The target is a protein tyrosine phosphatase from Gammaproteobacteria: MSHPFDELVLEGSAALLFTPCPGTKTEALKDALLTLKQAGASAILTLMPREEMELNQVTDLPALCEELGLAWFHCPIEDDHAPRADFATAWQQQGPQIHQLLKEGKKVAIHCKGGSGRTGLVAAQILLERGIDKERVKQRIQALRPNALTLAPHQAYFQSLS

The starting binder is a nanobody of 124 residues: QVQLVESGGGSVQAGGSLRLSCAASGSISRIVSRAWFRQAPGKGREGVAVIGLGAYYTDAVKGRFTISQDNAKNTLYLQMNSLKPEDTAMYYCAADEIYIKGPLLFQEELYAYWGQGTQVTVSS

Here is the predicted structure of the unmutated complex.
């Protein structure tokens, strides 16, 4: 079975792929990344802190992305918590690059461990930053991931975004 | 701001055909999905067909209805053939800035823009 993902398509053929951590499902890490590349991903956005990547034996993500010609972005969010200063610092640096890829019609795969809570939260932030109304963002994210934006810290963070 | 205006509705005998049109205007460059929904008297609004990266149909209309679009005219079409009395409904054009692949295509909540509707009546 190939590595699973769900696709949310935006203007200009850009897309966000919602996906669980490559290498933690039915395929090995490199094969899972190849599956995402074959689906059209140009970049992988990892939301797992380094310690969580170690626990899941996926610390090779940056090297394998480089080998496969995929951009690798790392914006860590501790599981079951709101994004903190480390996310904010990473997003200030990397968020504009992610938006540029989307502006170019490219696809970005976003993952945490399960591909739901943290993945849905950051996807929601991306859609808000693209100018989609907050209630519409919530509805579309929850249609793909019913449990996204349901934890109190995630709700508070999402509400605080402009 | 996106404005959607349906036309082409009317009365027809069972077995007949109609072609619905939906003209789009305003800030349409961001639209990536377009759909037809319908609402029969006393019933909820249900999906009919969606066009995004491909065309998709509910089971009730597969093989009889064809969704298409003309990008030069910014117009969505629904060709309805072999019409049945149960196709009687108000038909609505819908559109959104996001296209979600998969079985969720027919959820009305995923469409931000709606037309006023055009009535289709199919008599025995």
């Amino acid at each position: 079975m190939s590595h699973p993902f769900d696709e949310l398509v935006l203007e200009g053929s850009a897309a966000l792929l919602f996906t669980p951590c490559p290498g933690t499902k039915t395929e090995a890490l490199k094969d899972a990344l190849l599956t995402l590349k074959q689906a059209g991903a140009s970049a992988i956005l990892t939301l797992m802190p380094r310690e969580e990547m170690e626990l899941n034996q996926v610390t090779d993500l940056p090297a394998l992305c480089e080998e496969l010609g995929l951009a690798w972005f790392h914006c860590p969010i501790e599981d079951d918590h709101a994004p903190r200063a480390d996310f904010a610092t990473a997003w200030q640096q990397q968020g504009p690059q992610i938006h540029q890829l989307l502006k170019e019609g490219k696809k970005v795969a976003i993952h945490c461990k399960g591909g739901s809570g943290r993945t849905g939260l950051v996807a929601a932030q991306i859609l808000l930053e693209r100018g989609i109304d907050k209630e519409r963002v919530k509805q579309r994210i929850q249609a793909l991931r019913p449990n996204a934006l349901t934890l109190a810290p995630h709700q508070a963070y999402f509400q605080s975004l402009s | 701001q996106v404005q959607l205006v349906e036309s082409g509705g009317g009365s027809v005998q069972a077995g007949g055909s109609l072609r619905l049109s939906c003209a789009a205007s305003g800030s349409i460059s961001r639209i990536v999905s377009r759909a037809w929904f319908r609402q029969a008297p006393g019933k909820g609004r249900e999906g009919v067909a969606v066009i995004g990266l491909g065309a998709y149909y509910t089971d009730a209309v597969k093989g009889r209805f064809t969704i298409s679009q003309d990008n030069a005219k910014n117009t969505l079409y629904l060709q309805m053939n072999s019409l049945k009395p149960e196709d009687t409904a108000m038909y609505y054009c819908a559109a959104d800035e996001i296209y979600i692949k998969g079985p969720l295509l027919f959820q009305e909540e995923l469409y931000a823009y709606w037309g006023q509707g055009t009535q289709v009546t199919v008599s025995s």

The site on the target combines a strand, Glu7 to Glu11, with helical residues that include Arg136, Arg140, Ala143 and Leu144. The nanobody meets it mainly through CDR3, with help from CDR1 and CDR2. Numbering runs sequentially along each chain and follows no antibody scheme. All structures and effects here are model predictions, plausible but not experimentally verified. Each candidate is compared with the template, the best design so far, and its substitutions are always in the binder.

We begin with Asp96Gly, at a CDR3 aspartate that forms a salt bridge with the target's Arg140. This is predicted to impair binding severely, and the model can no longer place the nanobody reliably. Glycine removes the charge and loosens the backbone, and either could unsettle the loop.

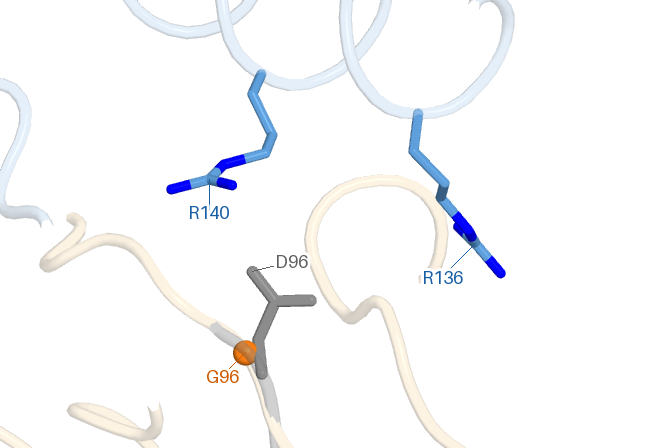
Asp96Gly near target Arg136 and Arg140, with the old side chain gray, the new one orange and the target's residues blue. Only one of the repeated predictions is pictured each time, with dashes for its possible hydrogen bonds; the text follows the consensus of the predictions, so the two can differ.

Next is Tyr99Arg. The tyrosine rests against the target's Val9, and their backbones share a hydrogen bond. Computed binding goes down sharply, with no dependable pose. A flexible, charged side chain is probably a poor cover for valine.

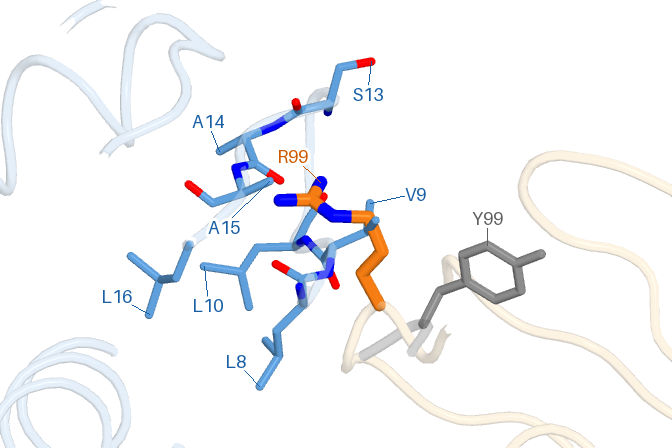
Tyr99Arg laid onto the template's pose, near target Leu8, Val9 and Leu10.

Arg30Asn/Leu53Trp/Ile98Gln/Leu104Tyr touches all three loops. Arg30 pairs with the target's Glu11 and hydrogen-bonds to its Arg130 backbone, Leu53 meets Val9, and Leu104 meets Ala143. Ile98 sits among target Leu8, Leu127, Ile132 and Arg140. The combination is predicted to be highly damaging and yields no trustworthy complex. A polar glutamine in that largely hydrophobic patch is one suspect among several.

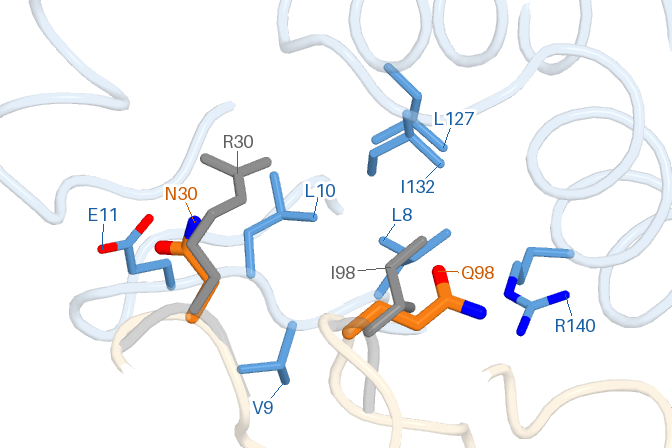
Ile98Gln and Arg30Asn laid onto the template's pose, near target Leu8, Glu11, Leu127 and Ile132.

Arg30Ile/Asp96Val/Glu97Asp/Tyr99Asn replaces the partners of target Glu11, Arg140 and Val9, along with Glu97, which only skims the site. It is far inferior by the score, and its placement is uncertain. Giving up salt bridges and an aromatic ring together could explain this, though we cannot apportion the loss.

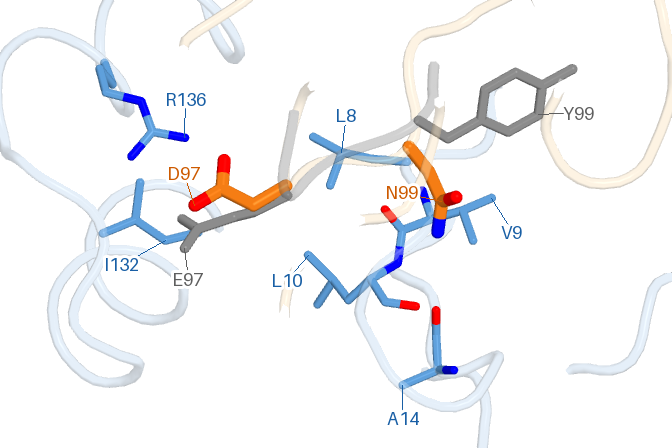
Tyr99Asn and Glu97Asp laid onto the template's pose, near target Val9, Ile132 and Arg136.

Glu109Asp shortens a residue that grazes the target's Gln139 and Arg140. The change is predicted to be neutral. Aspartate grazes the same residues, while binder Ile100 loses touch with Leu144. The length of this peripheral acid seems to matter little.

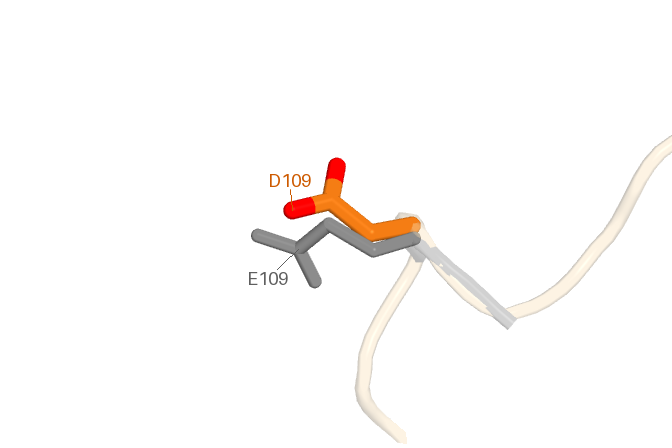
Glu109Asp, with no target residue near enough to draw.

Now take Pro103Leu, at a proline with no lasting target contact. It is predicted to improve binding and becomes the template. Leucine reaches the target's Ala143, although binder Leu104 loses its packing there, and Ile100 and Leu110 lose theirs against Arg140. The gain may come from covering alanine's small hydrophobic surface, or from freeing the backbone of proline's constraint.

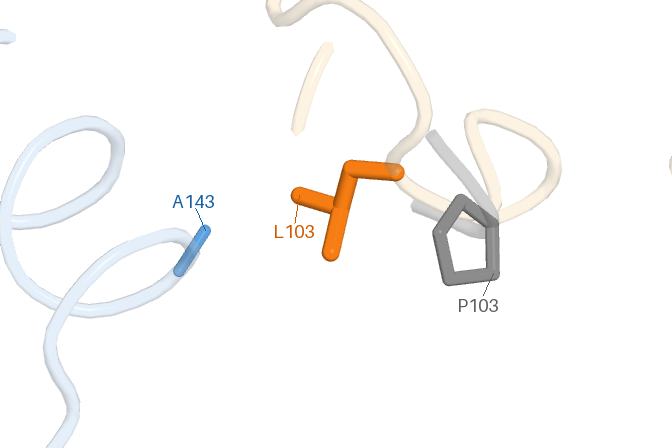
Pro103Leu beside target Ala143.

In this template, binder Glu109 hydrogen-bonds through its backbone to the target's Arg140, and we try Glu109Thr. Computed binding goes up, so threonine is carried forward. The hydrogen bond persists, and binder Arg30 regains packing against Glu11. Nothing in the local contacts explains the improvement.

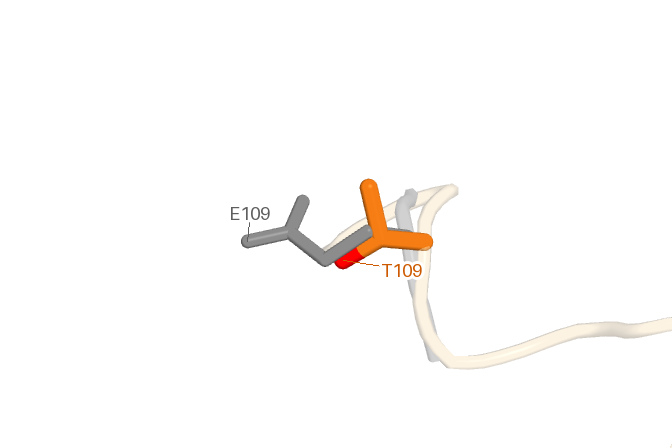
Glu109Thr, with no target residue near enough to draw.

Consider Ser29Asn/Ile98Leu/Tyr99Trp/Leu103Asp. Ser29 and Leu103 lightly brush target Glu11 and Ala143, while Ile98 occupies the hydrophobic patch and Tyr99 lies on Val9. The set is predicted to be strongly deleterious, leaving no credible pose. Positions 98 and 99 may demand a particular shape, but the new charge at 103 could also be responsible.

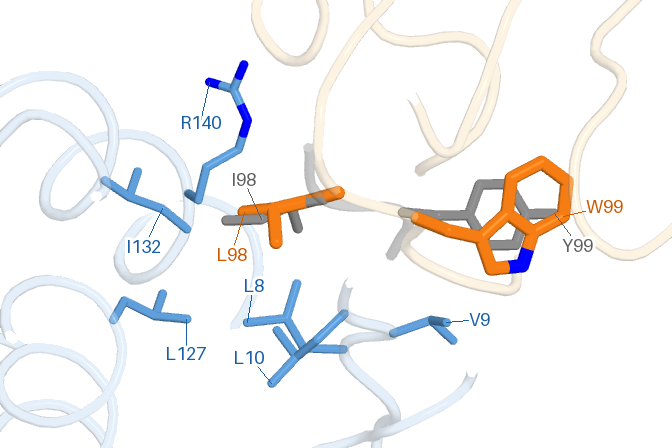
Ile98Leu and Tyr99Trp near target Leu8, Val9, Leu127 and Ile132.

Tyr56His alters a CDR2 residue that has no regular partner on the target. It is predicted to be tolerated, without benefit, and is not adopted. Histidine finds no partner either, which probably explains the indifference. Elsewhere, binder Lys101 is no longer close to the like-charged target Lys107.

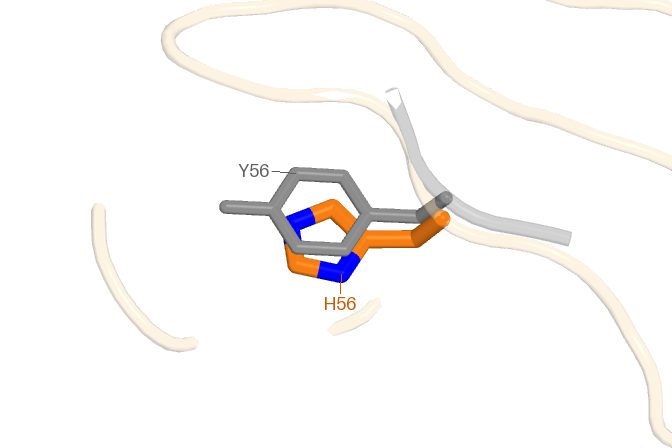
Tyr56His, with no target residue near enough to draw.

Leu103Pro/Glu108Leu/Thr109Gln/Leu110Asn rewrites the later part of CDR3. Leu103 brushes the target's Ala143, Glu108 has no stable contact, and the backbones of 109 and 110 hydrogen-bond to Arg140. Computed binding falls steeply, and the model settles on no convincing arrangement. Together these substitutions may distort the stretch that holds Arg140.

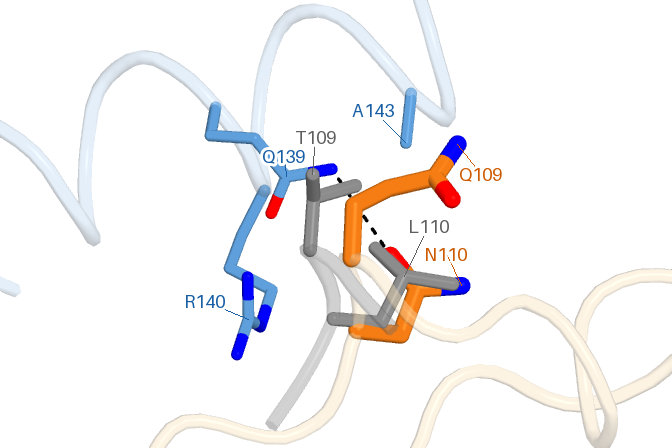
Leu110Asn and Thr109Gln near target Gln139, Arg140 and Ala143.

With Ala112Glu, we change an alanine that lies against the target's Arg136. This is predicted to impair binding, even though glutamate keeps the contact and adds a salt bridge to that arginine. Perhaps crowding, or the cost of stripping water from the charge, outweighs the attraction.

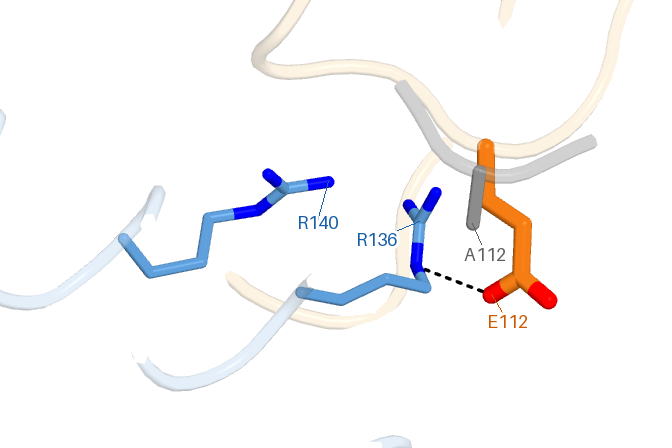
Ala112Glu near target Arg136 and Arg140.

In Gly52Ala/Tyr56His/Gln107Asp/Leu110Phe, only Leu110 starts with a consistent contact, its backbone hydrogen bond to the target's Arg140. The candidate is superior by the score, and all four substitutions enter the template. Phe110 keeps that bond and lies across Gln139, Arg140 and Ala143, while the other three remain without partners. Binder Val32 and Ile100 also gain packing against Glu11 and Arg140, respectively. A broad ring on the helix is an appealing explanation, but it is never tested alone.

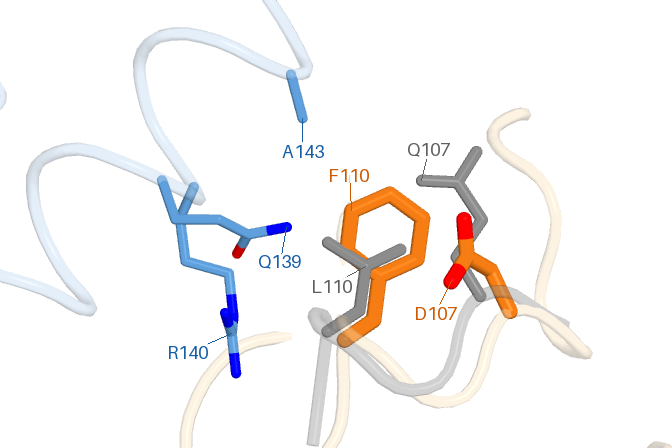
Leu110Phe and Gln107Asp, with target Gln139, Arg140 and Ala143.

Ser29Lys changes the CDR1 serine at the fringe of the target's Glu11. Computed binding stays about level, and serine remains. Lysine hardly reaches the glutamate, so the opposite charges probably contribute little. A salt bridge appears elsewhere, between binder Glu97 and target Arg136, with no net benefit.

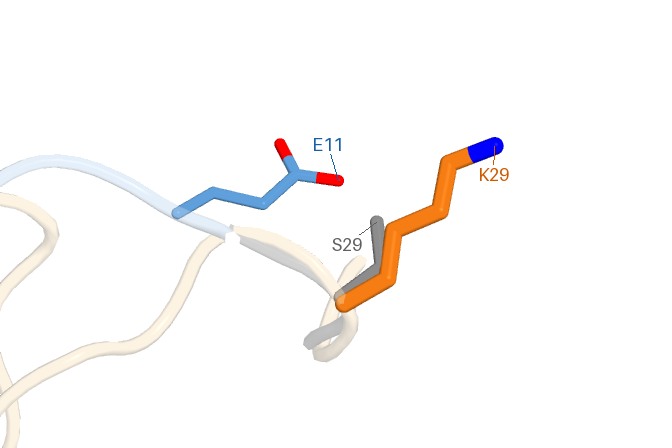
Ser29Lys near target Glu11.

We revisit Tyr99Arg on the current template, where tyrosine still covers the target's Val9 and bonds to its backbone. The substitution is predicted to be very damaging. This time we can see that the backbone bond survives while the side-chain packing disappears, suggesting that the bond alone is not enough.

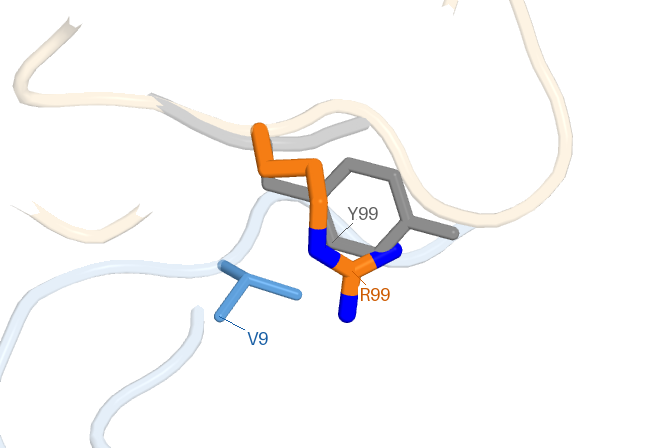
Tyr99Arg beside target Val9.

Leu103Phe enlarges the residue now resting on the target's Ala143. It is predicted to be deleterious. The ring touches both Ala143 and Leu144, so wider contact does not guarantee a better fit. Leucine may simply suit the available space better.

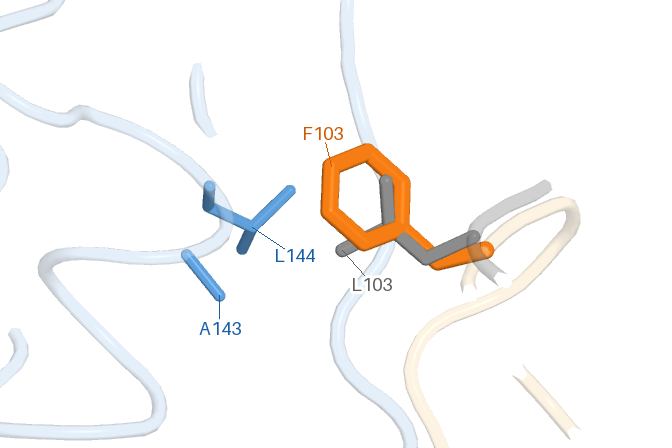
Leu103Phe beside target Ala143 and Leu144.

Next door, Leu104Gly removes a side chain that no longer makes sustained contact with the target. This is predicted to be beneficial, and we keep it. Glycine has no partner either, but binder Glu97 gains a salt bridge with Arg136. That bridge also appeared with Ser29Lys without helping overall, so a more relaxed loop or the removal of an unused hydrophobic group may matter too.

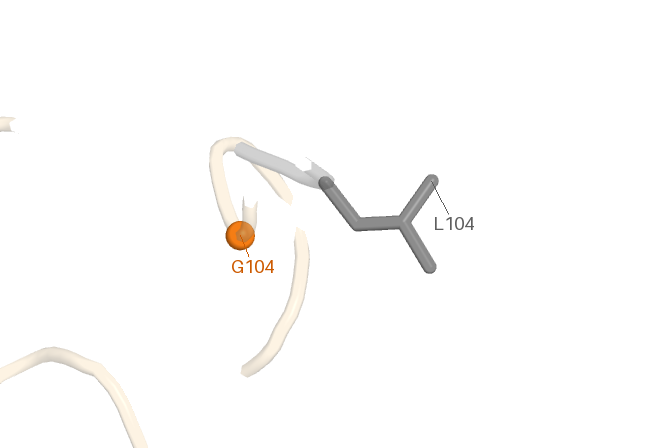
Leu104Gly, with no target residue near enough to draw.

Thr109Ala trims a threonine that now only skirts the target's Gln139 and Arg140. The effect is predicted to be neutral, and threonine stays. Alanine makes the backbone hydrogen bond to Arg140, an interaction that needs no particular side chain.

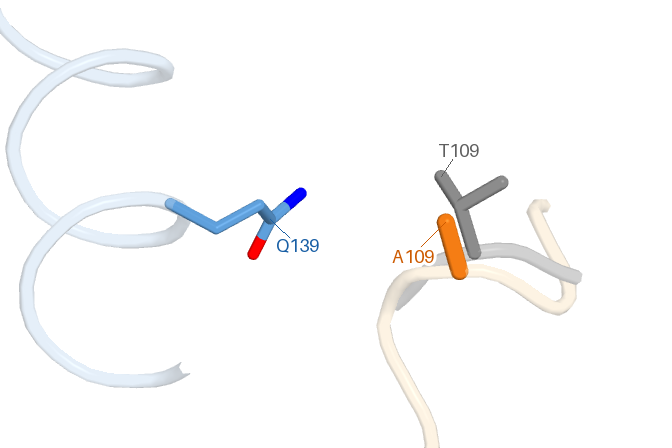
Thr109Ala near target Gln139.

Val32Tyr/Ile98Phe/Lys101Tyr/Phe110Asp spans the site. Val32 contacts target Leu10 and Glu11, Ile98 fills the hydrophobic patch, and Phe110 covers Arg140 and Ala143. Lys101 lies along Glu7 and Val9, holding Glu7 by both a salt bridge and a backbone bond. Computed binding drops dramatically, and no reliable pose remains. Crowding by the new rings, the lost charge pair and an acid in place of Phe110 could each contribute.

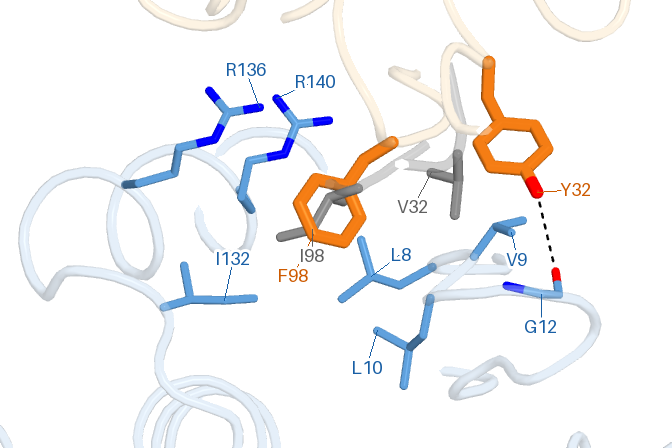
Ile98Phe and Val32Tyr near target Leu8, Leu10, Ile132 and Arg140.

The best design overall carries Gly52Ala/Tyr56His/Pro103Leu/Leu104Gly/Gln107Asp/Glu109Thr/Leu110Phe. It is predicted to bind far better than the starting nanobody, with a confidently modelled interface: QVQLVESGGGSVQAGGSLRLSCAASGSISRIVSRAWFRQAPGKGREGVAVIALGAHYTDAVKGRFTISQDNAKNTLYLQMNSLKPEDTAMYYCAADEIYIKGLGLFDETFYAYWGQGTQVTVSS

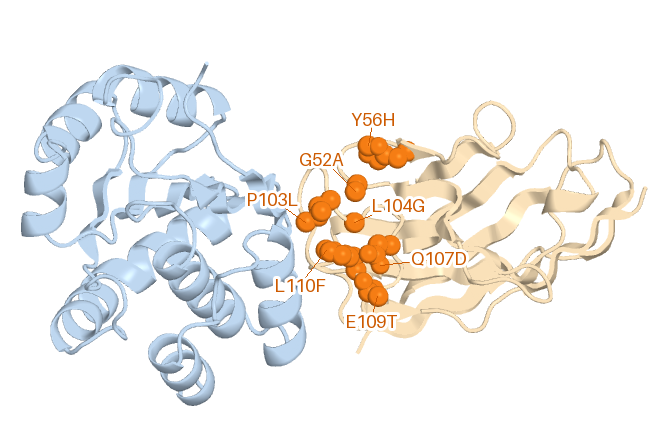
The final complex, with the target pale blue, the binder pale orange and side chains that differ from the start as orange spheres.

So what does this target want? The predictions favor a CDR3 that joins its strand to its helical surface. Along the strand, binder Tyr99 and Lys101 make backbone hydrogen bonds, with an aromatic ring over Val9 and a positive charge for Glu7. Binder Arg30, Val32 and Leu53 support that edge. In the middle, isoleucines at 98 and 100 cover target Leu8, Ile132 and Leu144. On the helical side, acids at 96 and 97 pair with Arg140 and Arg136. Support for Asp96 and Tyr99 comes from single substitutions, whereas the other roles rest on modelled contacts and combined changes.

Around that core, the predictions favor leucine at 103, glycine at 104, a small neutral residue at 109, alanine at 112 and, less certainly, phenylalanine at 110. They argue against glycine at 96, arginine at 99, phenylalanine at 103, glutamate at 112, and replacing several core residues at once. The computed gains come from adjusting residues around the core while its main contacts stay in place.